The target was a bacterial molybdopterin synthase sulfur carrier subunit: MRVRLRFFAALRERMGARAERSVEPGTTVGALWRALVAERPELAATRVRFAVNETYVEPSHRLADGDEVAFFPPVSGGA

The starting binder was an antibody Fv: VH: QVQLQESGPGLVAPSQSLSITCTVSGFLKTNSFVNWVRQPPGKGLEWLGMIYYKGTKFYNSALKSRLSISKDNSKSQVFLKMNSLHTDDTARYYCARDDHDDLSYWGQGTTVTVSS VL: DIVLTQSPASLSASVGETVTITCRASGNIDSYLAWYQQKQGKSPQLLVYYDKHLADGVPSRFSGSGSGTQYSLKINSLQPDDFGSYYCQHDYILIYTFGGGTKLEIK

The site centred on a target helix bearing Ala31, Arg34, Ala35, Val37, Ala38 and Glu39, flanked by strand residues Arg21 and Ser22 and by loop residues including Glu24, Thr28, Arg47, Pro59, Ser60 and Arg62. Residues are numbered sequentially along each chain, without an antibody numbering scheme. All structures and changes in binding were predicted, and none was measured. Each step was compared with the parent sequence, the best design up to that point.

## Step 1: CDR-H2 and the light-chain framework

The variant combining heavy-chain Y52N and light-chain Y49E was predicted to underperform the parent sequence. Heavy-chain Tyr52 had lain against the target helix at Ala35, Ala38 and Glu39, hydrogen bonding to Arg21 and Glu39, while light-chain Tyr49 had only grazed target Ser60 and Arg62. The variant could not be placed reliably, so its contacts remained unknown.

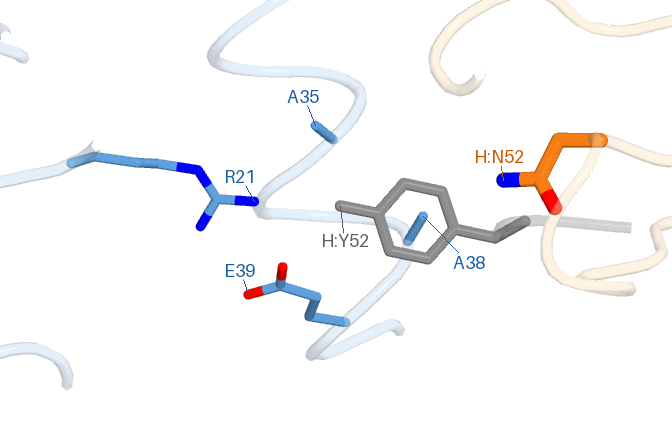
Heavy-chain Y52N, with the old side chain in gray, the new one in orange, and target Arg21, Ala35, Ala38 and Glu39 in blue. Dashes in these pictures mark polar contacts in a single prediction; the description keeps to bonds found in a majority of the models.

## Step 2: Heavy-chain position 52

Incorporating heavy-chain Y52N alone greatly reduced predicted affinity, and again no dependable complex emerged. Asparagine probably lacked the surface and reach with which tyrosine both covered the target alanines and engaged Arg21 and Glu39. Why the penalty was milder alongside light-chain Y49E was unexplained.

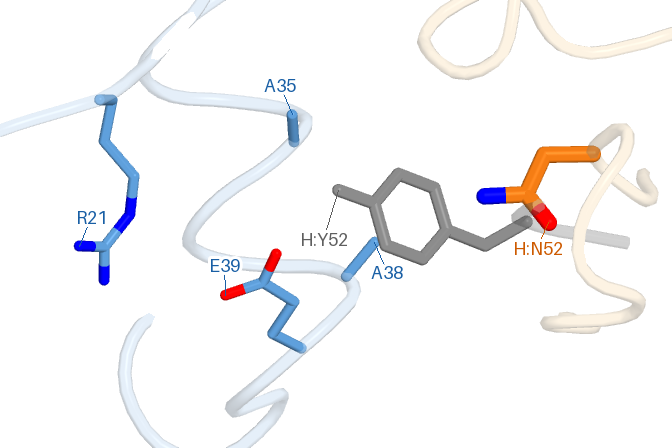
Heavy-chain Y52N beside target Arg21, Ala35, Ala38 and Glu39.

## Step 3: CDR-H1 and CDR-H3

After heavy-chain F27N/H100N, modelled binding improved, and this variant became the parent sequence. His100 had touched target Thr28 and hydrogen bonded to Arg62. Asn100 instead settled against Thr27, Thr28 and Ala31, bonding to the Gly26 and Thr28 backbone and the Thr28 side chain. Asn27 gave up the marginal contact of Phe27 with target Glu24. A smaller, neutral residue at position 100 may have suited the target loop, although neither mutation was tested alone.

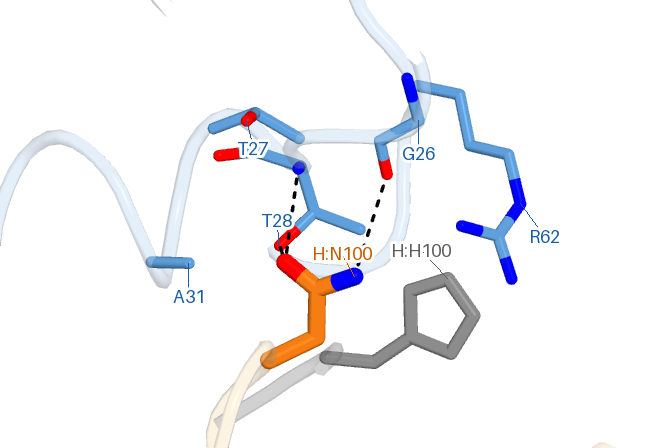
Heavy-chain H100N with target Gly26, Thr27, Thr28, Ala31 and Arg62.

## Step 4: Light-chain position 91

Given light-chain D91M, the variant was expected to surpass the parent sequence, and it was carried forward. Asp91 in CDR-L3 had paired with target Arg34 at the start, but by now had no stable target contact, and neither did methionine. Light-chain Tyr50 gained a hydrogen bond to target Thr28 while other bonds disappeared, so the benefit was presumably indirect.

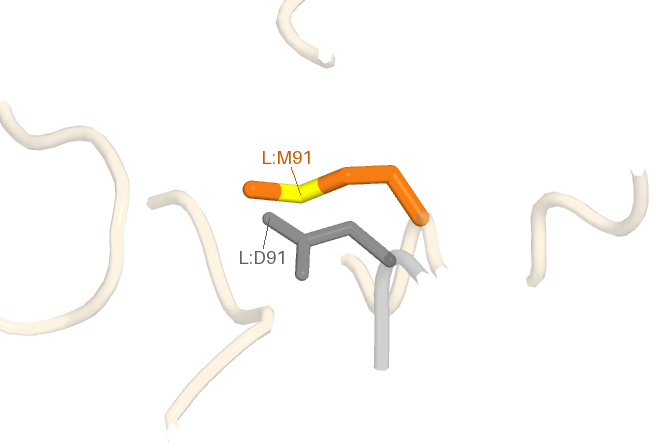
Light-chain D91M, with no target residue near enough to be drawn.

## Step 5: CDR-H1, CDR-H2 and CDR-L2

Heavy-chain F33Y/F58K with light-chain H53A lowered computed affinity. Tyr33 added hydrogen bonds to the target backbone at Arg34 and Ala35, but Lys58 lost the packing of Phe58 against target Ala38, and Ala53 lost the histidine's hydrogen bond to Ser60. Heavy-chain Asn31 and Tyr52 also stopped bonding to target Arg21. Together, these losses plausibly outweighed the gains.

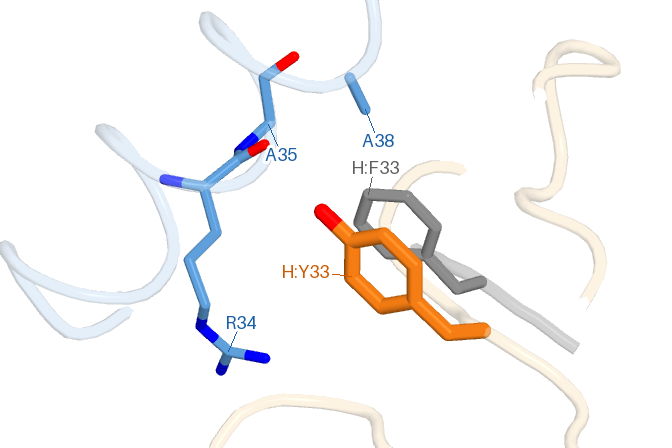
Heavy-chain F33Y with target Arg34, Ala35 and Ala38.

## Step 6: Serine at heavy-chain position 30

The heavy-chain T30S variant was predicted to bind about as well as the parent sequence, which was retained. Thr30 in CDR-H1 had hydrogen bonded to target Glu24, whereas serine only brushed Ser22 and Glu24, suggesting that this bond contributed little.

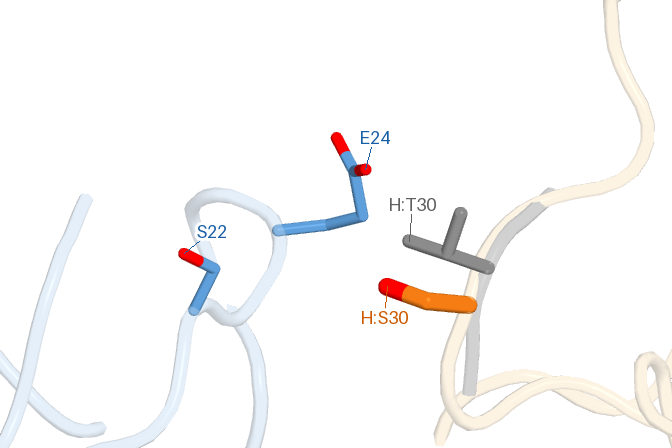
Heavy-chain T30S near target Ser22 and Glu24.

## Step 7: Heavy-chain positions 33, 98 and 100

Predicted binding of heavy-chain F33Y/D98G/N100D fell far below that of the parent sequence, and no reliable binding geometry was found. Glycine removed the carboxylate through which Asp98 had paired with target Arg34, and may have loosened CDR-H3. Aspartate at position 100 lacked asparagine's ability to donate side-chain hydrogen bonds to the target loop. The effects of the three mutations could not be separated.

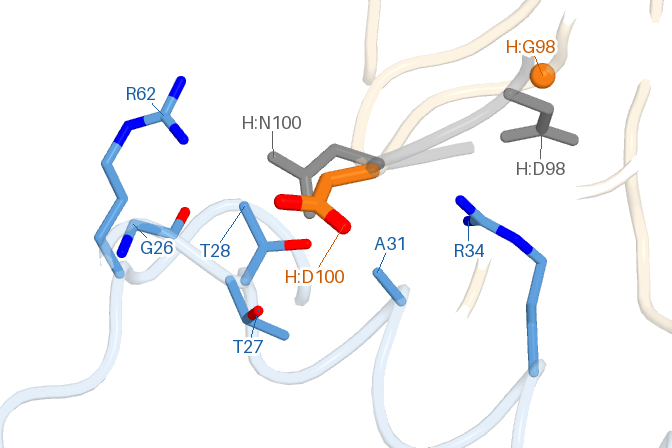
Heavy-chain D98G/N100D with target Gly26, Thr27, Thr28, Ala31, Arg34 and Arg62.

## Step 8: Light-chain positions 49, 50 and 94

Introducing light-chain Y49L/Y50N/L94R sharply reduced modelled affinity. Leu49 lost the framework tyrosine's hydrogen bond to target Arg62. Asn50 still touched target Ser60 but no longer reached Thr28 or Pro59. Arg94 met target Ala44 in place of Val37 and Ala38, a nonpolar patch probably better matched by leucine.

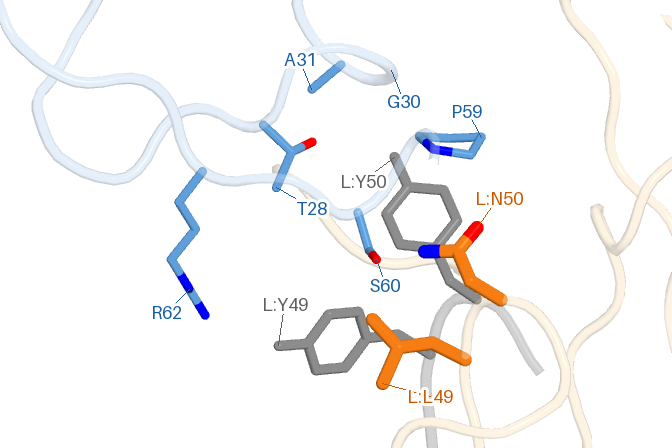
Light-chain Y49L/Y50N with target Thr28, Pro59, Ser60 and Arg62.

## Step 9: Tyrosine at heavy-chain position 30

After heavy-chain T30Y, predicted binding was essentially unchanged, and threonine was kept. Tyrosine exchanged the hydrogen bond to target Glu24 for packing against Ser22. This position thus appeared tolerant of both small and large side chains.

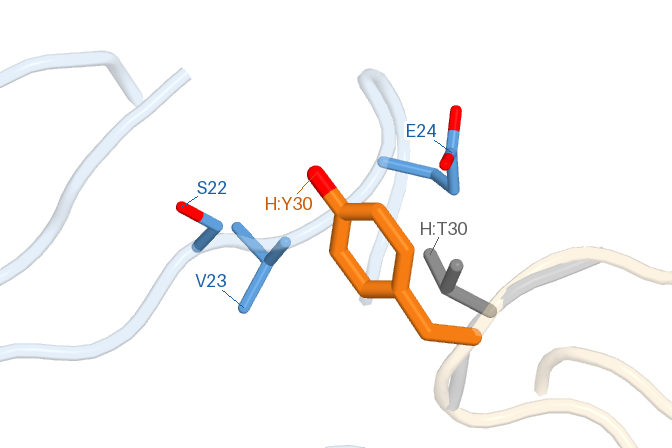
Heavy-chain T30Y beside target Ser22, Val23 and Glu24.

## Step 10: CDR-H2 and CDR-L3

With heavy-chain T56N and light-chain Y92G, the variant was expected to outperform the parent sequence, and both mutations were adopted. Asn56 preserved threonine's hydrogen bond to the target Ala38 backbone, while Gly92 surrendered tyrosine's packing against Arg47. Elsewhere, heavy-chain Met50 and Phe58 gained contact with target Arg34 and Pro41, respectively, and heavy-chain Asp101 bonded to the Ala31 backbone. The two mutations together may have let the loops sit more closely on the helix.

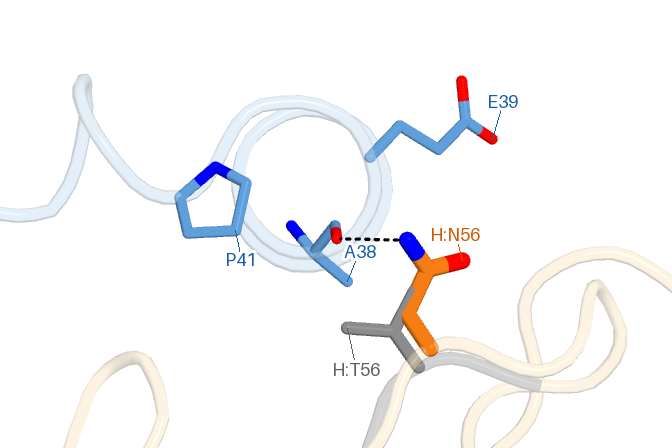
Heavy-chain T56N with target Ala38, Glu39 and Pro41.

## Step 11: CDR-H3 and CDR-L1

Heavy-chain N100S with light-chain D30N left computed affinity about level, and neither was kept. Ser100 only skimmed the target loop to which asparagine had bonded, and Asn30 lost aspartate's salt bridge to target Arg47. Neither interaction seemed essential, perhaps because exposed polar groups can bond to water instead.

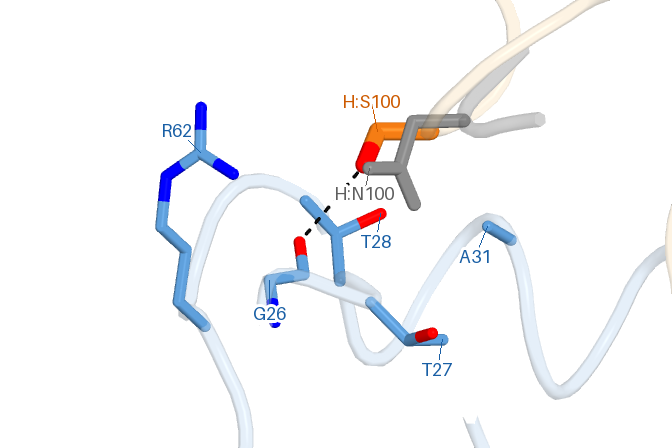
Heavy-chain N100S near target Gly26, Thr27, Thr28, Ala31 and Arg62.

## Step 12: Light-chain position 94

The light-chain L94T variant was predicted to bind more weakly. Leucine in CDR-L3 had covered target Val37, Ala38 and Pro41, whereas the shorter, more polar threonine scarcely reached Val37. Neighbouring light-chain Ile93 also lost contact with target Arg34 and Ala44. This isolated mutation suggested that the patch favoured a sizeable hydrophobic side chain, consistent with the arginine variant in step 8.

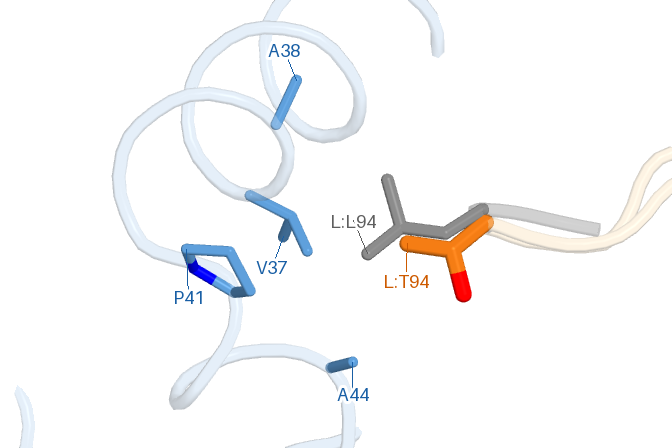
Light-chain L94T with target Val37, Ala38, Pro41 and Ala44.

## Step 13: CDR-H1 and CDR-L2

Heavy-chain N31F with light-chain Y50F trailed the parent sequence in modelled binding. Phe31 packed against target Val23, Leu32 and Ala35 without asparagine's hydrogen bonds to Arg21 and Ser22, and heavy-chain Tyr52 also lost its bond to Arg21. Phe50 retained tyrosine's contacts with target Pro59 and Ser60. Bulk at position 31 may have disturbed its neighbours, although a cost from removing the Tyr50 hydroxyl could not be excluded.

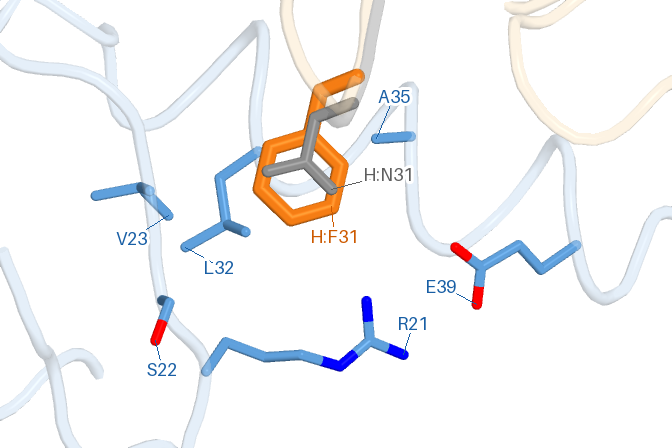
Heavy-chain N31F with target Arg21, Ser22, Val23, Leu32 and Ala35.

## Step 14: CDR-H3 and CDR-L2

Incorporating heavy-chain D101E and light-chain Y50L reduced predicted affinity. The longer glutamate touched target Gly30, Ala31 and Arg34 but lacked aspartate's salt bridge to Arg34 and hydrogen bond to the Ala31 backbone. Leu50 still met target Pro59 and Ser60. Either a poorer fit of the longer acid or the loss of the aromatic ring could have been responsible.

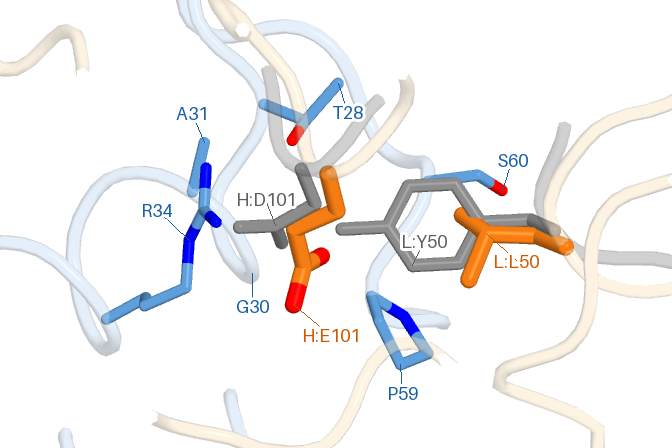
Heavy-chain D101E and light-chain Y50L with target Gly30, Ala31, Arg34, Pro59 and Ser60.

## Step 15: The three heavy-chain loops

Given heavy-chain N31S/K57T/D102P, the variant was expected to surpass the parent sequence, and it was accepted. Ser31 relinquished asparagine's hydrogen bonds to target Arg21 and Ser22, while adjacent heavy-chain Thr30 gained packing and a backbone hydrogen bond with target Glu24. Positions 57 and 102 made no persistent target contact before or after, and heavy-chain Asp101 lost its hold on target Ala31 and its salt bridge to Arg34. Proline may have stiffened CDR-H3, but the contacts did not clearly explain the improvement.

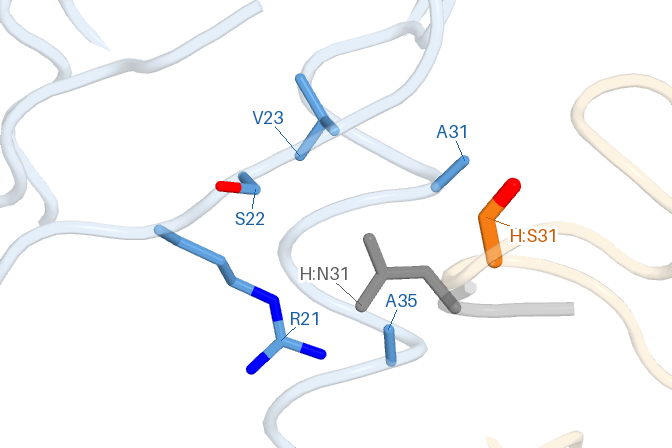
Heavy-chain N31S with target Arg21, Ser22, Val23, Ala31 and Ala35.

## The resulting design

The best design carried heavy-chain F27N/N31S/T56N/K57T/H100N/D102P and light-chain D91M/Y92G. Its interface was modelled with confidence, and it was predicted to bind far better than the starting Fv.

Its sequence was: VH: QVQLQESGPGLVAPSQSLSITCTVSGNLKTSSFVNWVRQPPGKGLEWLGMIYYKGNTFYNSALKSRLSISKDNSKSQVFLKMNSLHTDDTARYYCARDDNDPLSYWGQGTTVTVSS VL: DIVLTQSPASLSASVGETVTITCRASGNIDSYLAWYQQKQGKSPQLLVYYDKHLADGVPSRFSGSGSGTQYSLKINSLQPDDFGSYYCQHMGILIYTFGGGTKLEIK

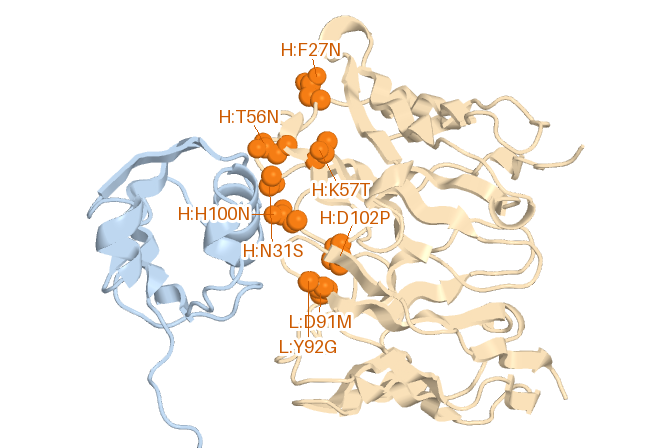
The final complex, with the target in pale blue, the binder in pale orange and side chains differing from the start as orange spheres.

Overall, the predictions favoured covering the nonpolar face of the target helix while pairing with the charged residues around it. The clearest evidence supported tyrosine at heavy-chain position 52, reaching target Arg21 and Glu39, and leucine at light-chain position 94, over target Val37, Ala38 and Pro41. Shorter polar residues were unfavourable at both. Combined mutations gave weaker support to aromatic residues at heavy-chain position 58 and light-chain position 50, aspartates at heavy-chain positions 98 and 101, which finally paired with target Arg34 and Arg62 respectively, and small, neutral polar residues at heavy-chain positions 31 and 100.

The predictions disfavoured combinations that placed bulk at heavy-chain position 31, tyrosine at 33 or negative charge at 100. Heavy-chain position 30 was permissive, and some predicted gains came with mutations that made little or no target contact, most clearly light-chain Met91, suggesting that residues supporting the binding loops also mattered.